# A nanobody against a GNAT acetyltransferase

How do you hold on to a surface that is both oily and charged? Our target, a GNAT-family acetyltransferase from Enterobacterales, presents helices on which aromatic and aliphatic side chains sit among lysines and glutamates. A binder has to cover the nonpolar parts without stranding the charges away from water.

The target sequence: MSLLTYTLLAKNHNKKDFNCGVPELNTYLQKYAGQDSRERFTKCYVAVDENNTVAGFYTLSSSAIDISGLPETMTKKLPRYPSVPAALLGRLAVDSEFAGKGIGGSLLVDAILNVSRSTTGIWALHVDAKDQAAKNFYLKYGFVAFQRKPNSLYLPITNTLLKELASFELA

The starting nanobody: QVQLQESGGGLVQPGGSLRLSCAASGSLDNLVLAGWYRQAPGKQRELVAAIFEGYKTNYADSVKGRFTISRDNAKNTVYLQMNSLKPEDTAVYYCTAADLARGNRYWGQGTQVTVSS

Folding the sequences together gives this model.
């Protein structure tokens, strides 16, 4: 398996045959991701091989988390704001020919690092899991379910998390 | 809960090769970060190589092109292939792995690598 580069989606990236098994996500990458990025609705990041073939992608957009949806153990440590700044991981998909090789986790770590380097304040990354397998995937990386939406999850971008990533020099 | 055990260290001549193995007592599936540190006599411990999920890697500049990290979750093992060894690679090599969900970090006891004529 070839080395993958993680970068913003560009015109020279080969996405025409991308197939993650979910037609809506295939179509998004192929038809809409470029325009959404140009219009600043999202940013689309891709994992590409040496031939610029897209093995997987994720999208980030700005968001906010209503603190009333967080557990009391978390909210006791937060400033008393009605909401906190966040980034939405709106999409994360891996091509079926690249599945089972840890690329989904690598895309997620890339997203965490990009959020941590944002020029604006972002407290957490959040996501909506479509099924239990997706939920288990996010829980493995330290995401926590919201109180009243058990399939919606968030990951605080903490100094502890960033320190672990930096100690392995994956920043 | 997880114990890490290194093996494969030893004495080797300059230009030689060694392969270090780090066996985990339990599953590596939740240990999404793994890597190798080394500590030479009188020096601070330094990162040598890191691997995330089996694909995303990072290497210290001093070992790039000579060392290769890999992992095999089916065997619960992390590897460090060391080629073109130099006397300055002489150190105790420590395996480490981390569970981001729980914030736990595990270390092996170390294995000695000596590169000498």

Numbering runs sequentially along each chain, with no antibody scheme. Every structure and outcome here comes from computer prediction, and none from an assay. We compare each mutant with the reference, meaning the best design so far, and every replacement is in the binder.

## The contacts around target F168

We begin in CDR3 with R105Y, and the predicted change in binding is a decrease. The arginine packs against target E164 and F168, forms a salt bridge with E164 and hydrogen-bonds to S167. Tyrosine keeps the S167 and F168 contacts but lets go of E164 entirely, which is the likely cost.

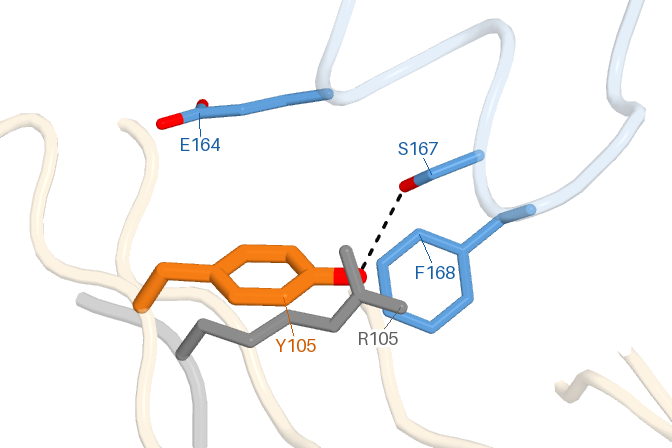
R105Y beside target E164, S167 and F168, with the old side chain in gray, the new one in orange and the target's residues in blue. Dashes in these pictures mark polar contacts in a single prediction; some don't hold up in repeat predictions, and the text doesn't count them.

The predicted affinity of D29E+L33F, in CDR1, trails that of the reference. Binder D29 makes a backbone hydrogen bond to target K140, and binder L33 packs against L165 and F168. The mutant cannot be placed reliably on the target. A phenyl ring may crowd the leucine's space, but we cannot separate the two replacements.

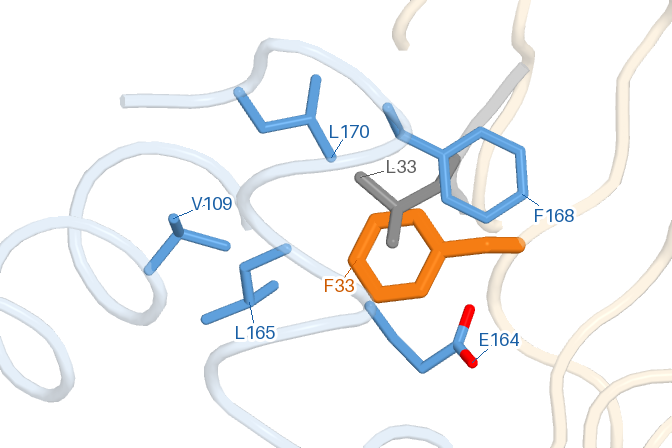
L33F with target V109, E164, L165, F168 and L170.

The expected effect of T96I, in CDR3, is detrimental. Both side chains lie against target F168. With isoleucine, binder L33 picks up target E164 and binder L100 picks up Y141, while binder R105 loses its packing on F168. Perhaps the extra bulk displaces the arginine, though these contacts offer no clear explanation.

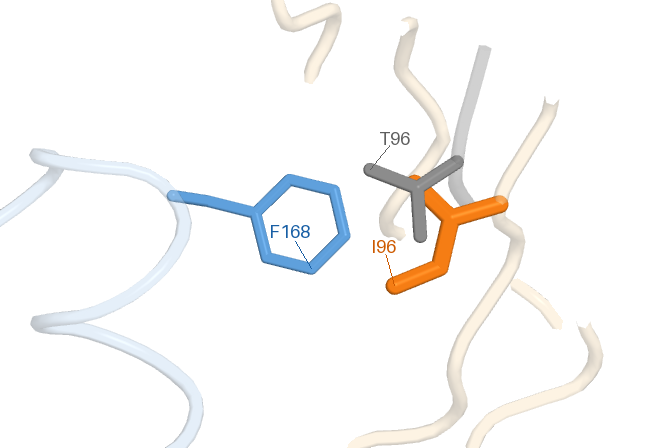
T96I next to target F168.

## The CDRs and the target's helices

For V32N+F52Y+A98L, one replacement in each CDR, predicted binding increases. Valine 32 simply packs against target K140 and Y141; asparagine keeps Y141 and hydrogen-bonds to the K140 backbone. Phenylalanine 52 touches target G105, S106, V109, Y141 and L170; tyrosine keeps only V109 but adds a hydrogen bond to E169. Leucine 98 reaches target E164 as well as the F168 that alanine touches.

New polar bonds and fuller packing could both help, so the credit stays with the group. This mutant becomes the reference.

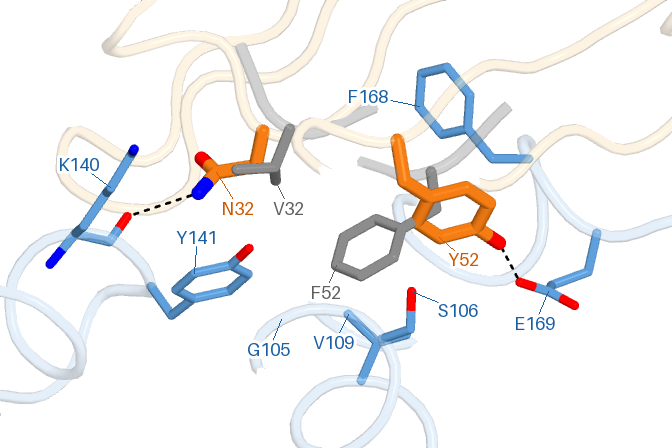
F52Y and V32N with target residues including V109, K140, Y141 and E169.

The modelled affinity of L33I+G35D+Y59P falls far below the reference. Binder L33 rests on target L165 and F168, while G35 only grazes F168 and Y59, in CDR2, grazes L170. No dependable complex emerges. Altered branching, a charge beside an aromatic ring and a backbone-restricting proline are all plausible culprits.

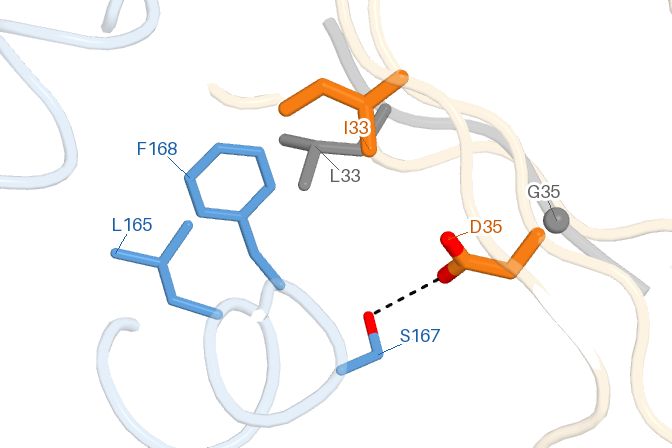
L33I and G35D near target L165, S167 and F168.

The expected effect of G35F alone is strongly detrimental. Where the CDR1 glycine just brushes target F168, phenylalanine leaves the model without a settled binding position. A faint contact need not mean room to spare: the missing side chain may be what lets F168 approach.

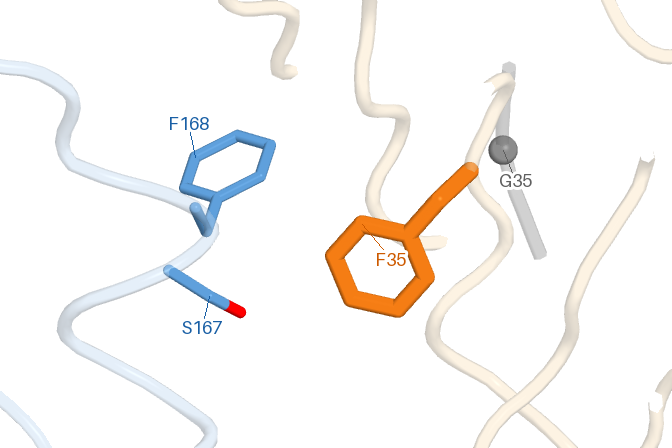
G35F beside target S167 and F168.

## CDR1 and CDR3 along the helices and adjoining loop

With A34V+G103R, computed binding increases. Position 34, in CDR1, hardly touches target F168 with either side chain. Position 103, in CDR3, goes from no lasting contact to a hydrogen bond with the backbone of target G142, in a loop. Arginine's length and hydrogen-bond donors suit that job, although the valine may contribute too. We carry both forward.

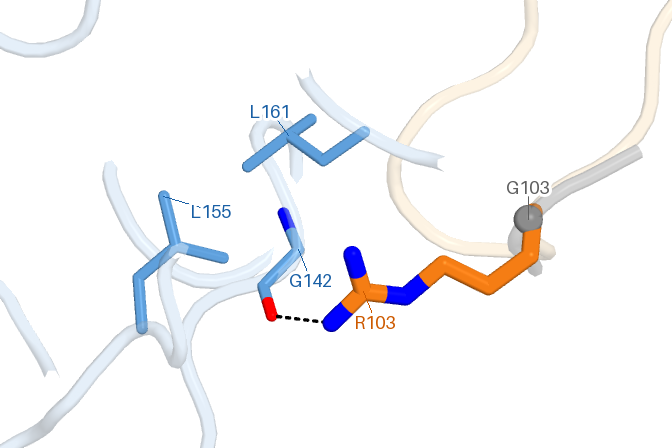
G103R with target G142, L155 and L161.

The predicted affinity of N104L roughly equals that of the reference. Neither side chain at this CDR3 position holds a contact with the target, so the leucine presumably has nothing to bury. A new hydrogen bond from binder N58 to target E169 brings no evident gain, and we keep the asparagine.

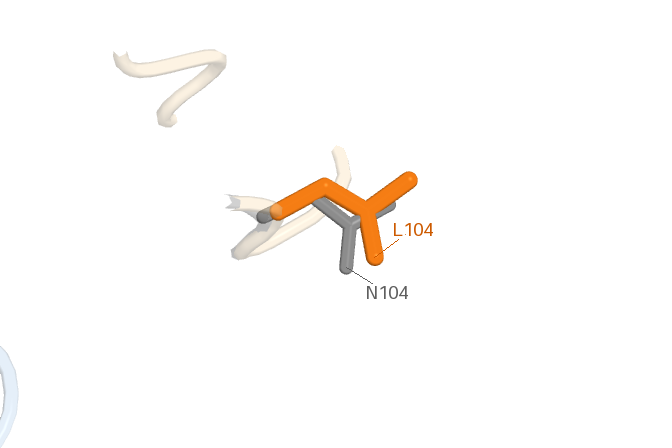
N104L, with no target residue close enough to be drawn.

The modelled effect of G35L is severely detrimental. Glycine's light touch on target F168 again gives way to a complex that cannot be placed with confidence. Aromatic and aliphatic replacements now fare alike, and aspartate appears in a similarly poor mutant, which suggests a lack of space.

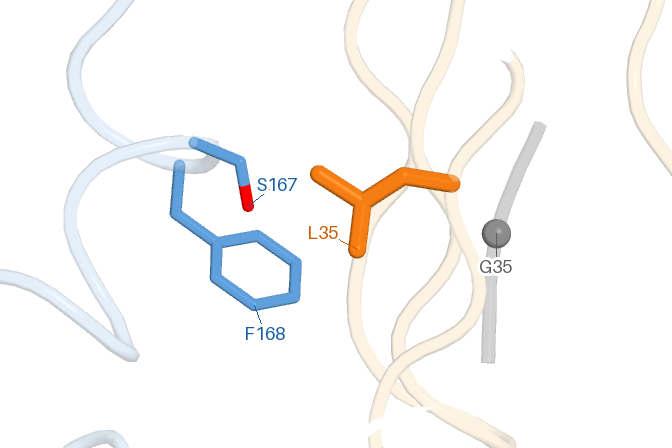
G35L beside target S167 and F168.

For N32R, predicted binding drops sharply. Arginine still packs against target Y141, but it gives up the asparagine's bond to the K140 backbone and puts a positive charge near that lysine. Binder D29 also loses its hydrogen bond to K140, binder E53 its salt bridge to K140, and binder R103 its bond to G142. Repulsion probably unsettles this whole patch.

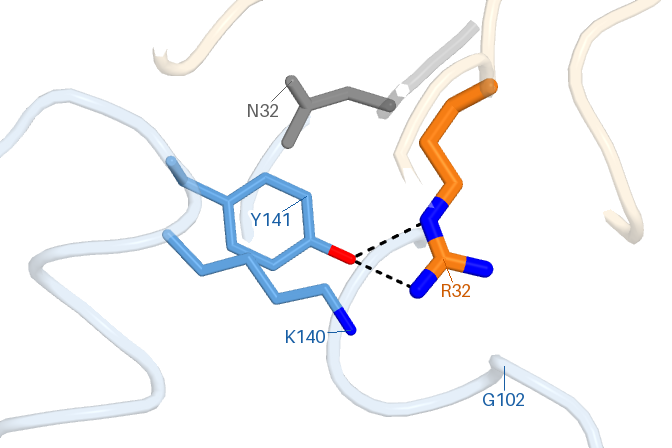
N32R with target G102, K140 and Y141.

## Where the CDRs meet the target's hydrophobic and charged residues

The computed affinity of Y52F+L98R trails the reference by a wide margin. Binder Y52 contacts target V109 and E169, and binder L98 packs against E164 and F168; the mutant has no trustworthy docked structure. The starting design docks with phenylalanine at 52, so suspicion falls on a long, charged side chain at 98, though it is not tested alone.

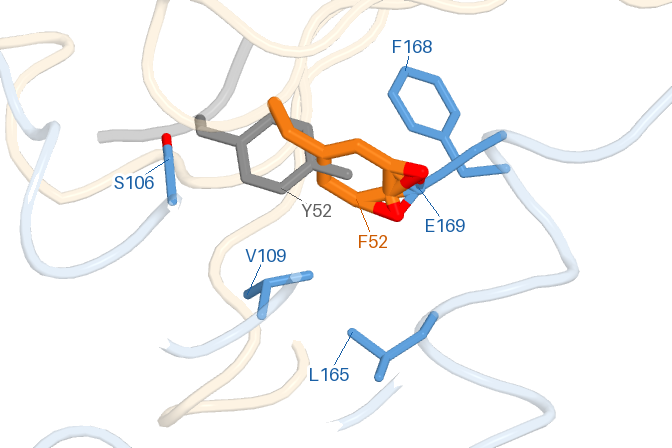
Y52F with target S106, V109, L165, F168 and E169.

The expected effect of D29E+L100T is strongly detrimental. In the reference, binder D29 bonds to target K140 and binder L100, in CDR3, lies against Y141. The model finds no convincing arrangement for the mutant. Shorter, more polar threonine may cover the ring poorly, but D29E now features in both this loss and an earlier one, so either could be responsible.

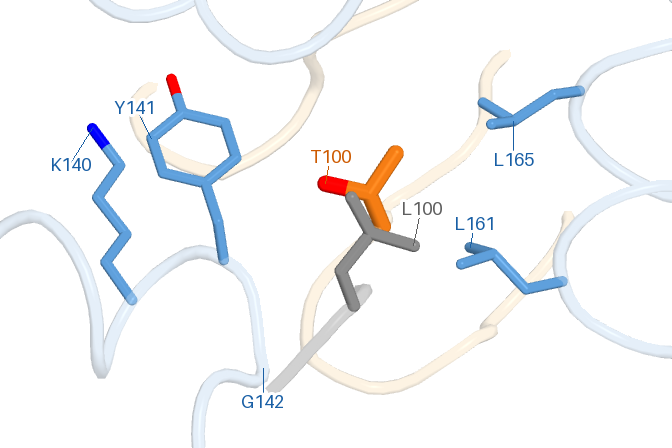
L100T with target K140, Y141, G142, L161 and L165.

With Y52V+Y55P+L98D, predicted binding decreases steeply. These replacements remove the CDR2 rings that pack against target V109 and K101, and put an acid where leucine meets target E164 and F168. The docking becomes uncertain. Lost packing, a constrained loop and repulsion from E164 could each contribute.

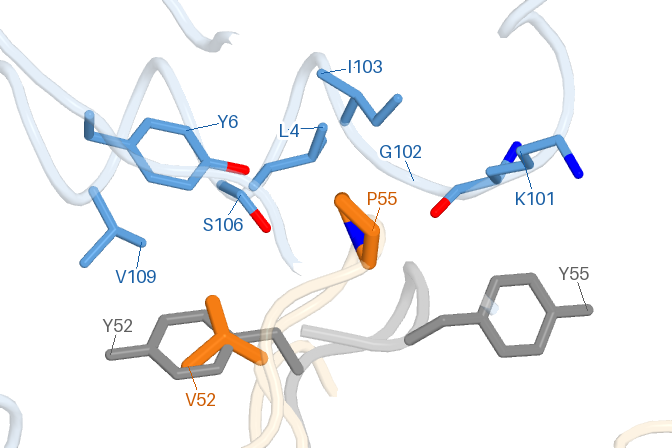
Y52V and Y55P laid onto the reference's pose, with target residues including K101, S106 and V109.

The modelled affinity of R105I about matches that of the reference. Isoleucine gives up the salt bridge to target E164 and the hydrogen bond to S167, yet packs against both E164 and F168. Binder Y52 also gains packing on target S106, and binder R103 on E164. The charge appears dispensable when that packing survives. Without a gain, arginine stays.

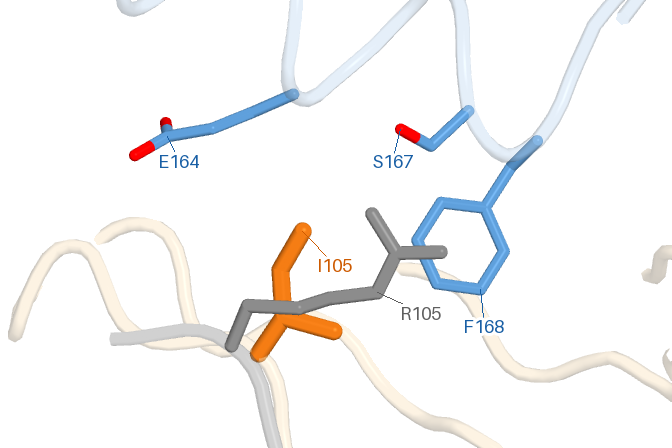
R105I with target E164, S167 and F168.

The predicted effect of D29N+Y52N+R103F is detrimental. Asparagine 29 preserves the backbone bond to target K140. Asparagine 52 trades the tyrosine's V109 and E169 contacts for a hydrogen bond to S106. Phenylalanine 103 gives up target G142 and packs against T160, L161 and E164, while binder L47 loses L170. The new contacts seem not to repay the old, though no single replacement can be blamed.

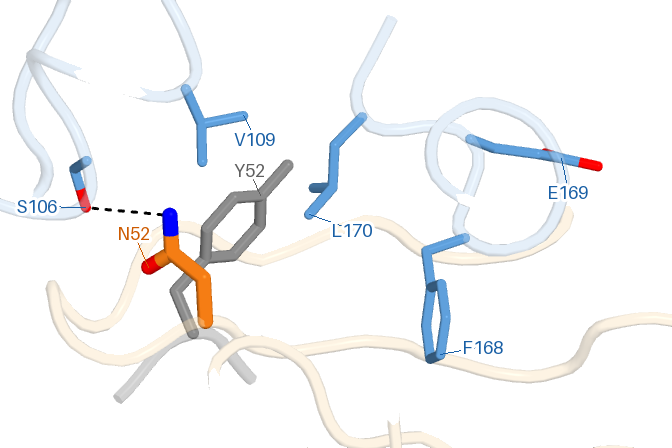
Y52N with target S106, V109, F168, E169 and L170.

For R105A, computed binding falls heavily. The arginine's contacts with target E164, S167 and F168 give way to an unresolved complex. Isoleucine also lacks the charge and is tolerated, so the likelier problem is that a methyl group is too short to provide the packing.

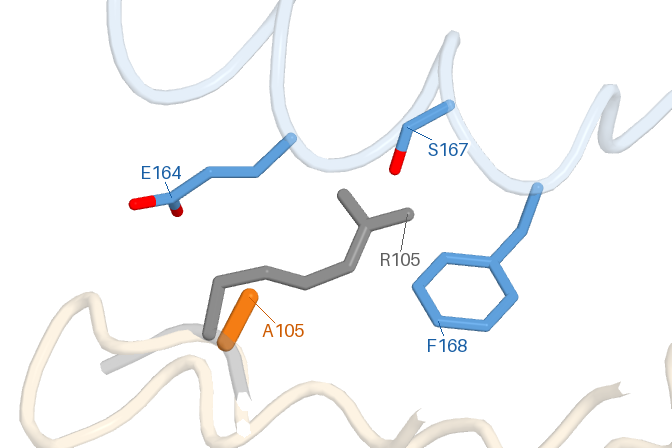
R105A with target E164, S167 and F168.

The predicted affinity of R105Y, now made on the current reference, trails it by far. Tyrosine again touches target S167 and F168 but misses E164. Further away, binder N32 and R103 lose their bonds to the backbones of target K140 and G142. Bulk alone seems insufficient here: the side chains that fare best, arginine and isoleucine, both pack against E164 and F168 together.

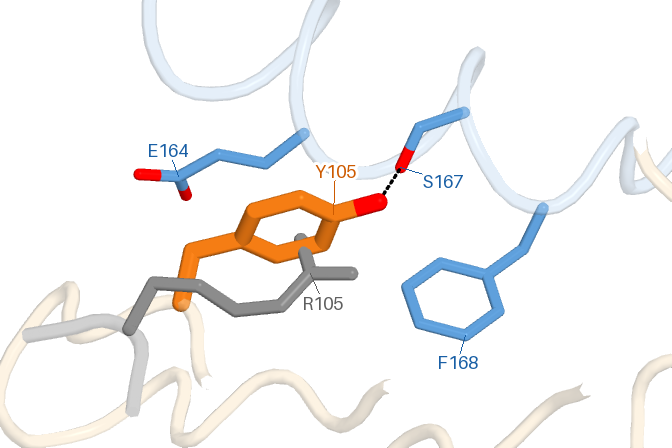
R105Y in the current reference, with target E164, S167 and F168.

The expected effect of E53G, in CDR2, is strongly beneficial. Glutamate forms a salt bridge with target K140, and both hydrogen-bonds to and packs against Y141. Glycine merely skims target G105, S106, V109 and Y141. Its neighbours, however, gain: binder L33 packs against V109, and binder Y52 packs against F168 and makes a backbone hydrogen bond to S106.

There are losses too, namely the binder's D29 bond to K140, A50 packing on F168 and Y52 bond to E169. I infer that removing the side chain lets CDR2 settle closer to the helix carrying S106, and that this fit outweighs the salt bridge. We keep the glycine.

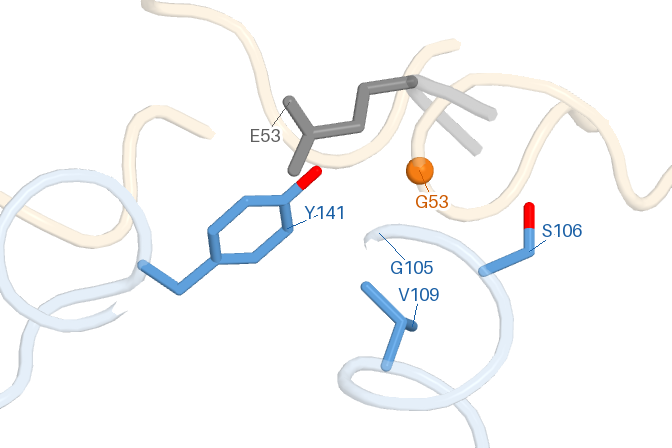
E53G with target G105, S106, V109 and Y141, the old binder laid onto the new pose.

## The assembled interface

The best design carries V32N+A34V+F52Y+E53G+A98L+G103R. It is predicted to bind far better than the starting nanobody, with a confidently modelled interface.

Its sequence: QVQLQESGGGLVQPGGSLRLSCAASGSLDNLNLVGWYRQAPGKQRELVAAIYGGYKTNYADSVKGRFTISRDNAKNTVYLQMNSLKPEDTAVYYCTALDLARRNRYWGQGTQVTVSS

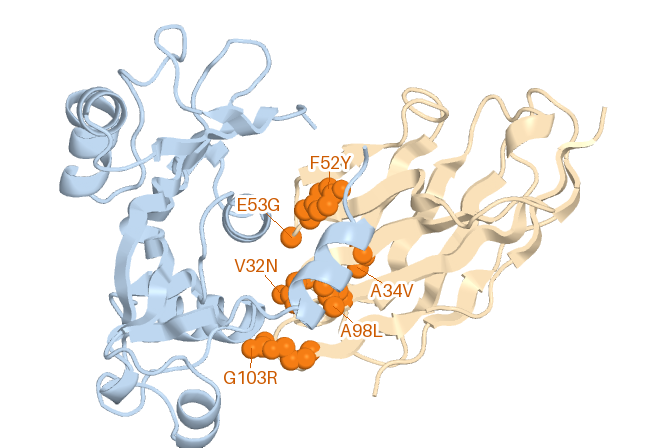
The whole final complex, with the target in pale blue, the binder in pale orange and the side chains that differ from the start as orange spheres.

So what does this target want? The predictions favor a close-fitting cradle for target F168, built from binder L33, L47, Y52, T96, L98 and R105, with framework Y37 bonding to the neighbouring S167 backbone. Position 105 needs a side chain that packs against both E164 and F168, as arginine and isoleucine do. Leucine at 98 and a ring at 52 are also favored, though that evidence comes from combined replacements.

Around target K140 to G142, the predictions favor hydrogen bonds to the backbone, supplied by binder N32 and R103, with binder L100 covering Y141. In CDR2 they favor glycine at 53. In that design, binder Y52, G54, Y55 and K56 all make backbone hydrogen bonds to target S106, Y55 packs against the target's N-terminal residues, and K56 forms a salt bridge with D110.

The predictions argue against a large side chain at binder position 35, arginine at 32, isoleucine at 96, alanine or tyrosine at 105 and, less certainly, a charge at 98. Above all, they favor leaving room for a close fit, even at the price of a salt bridge.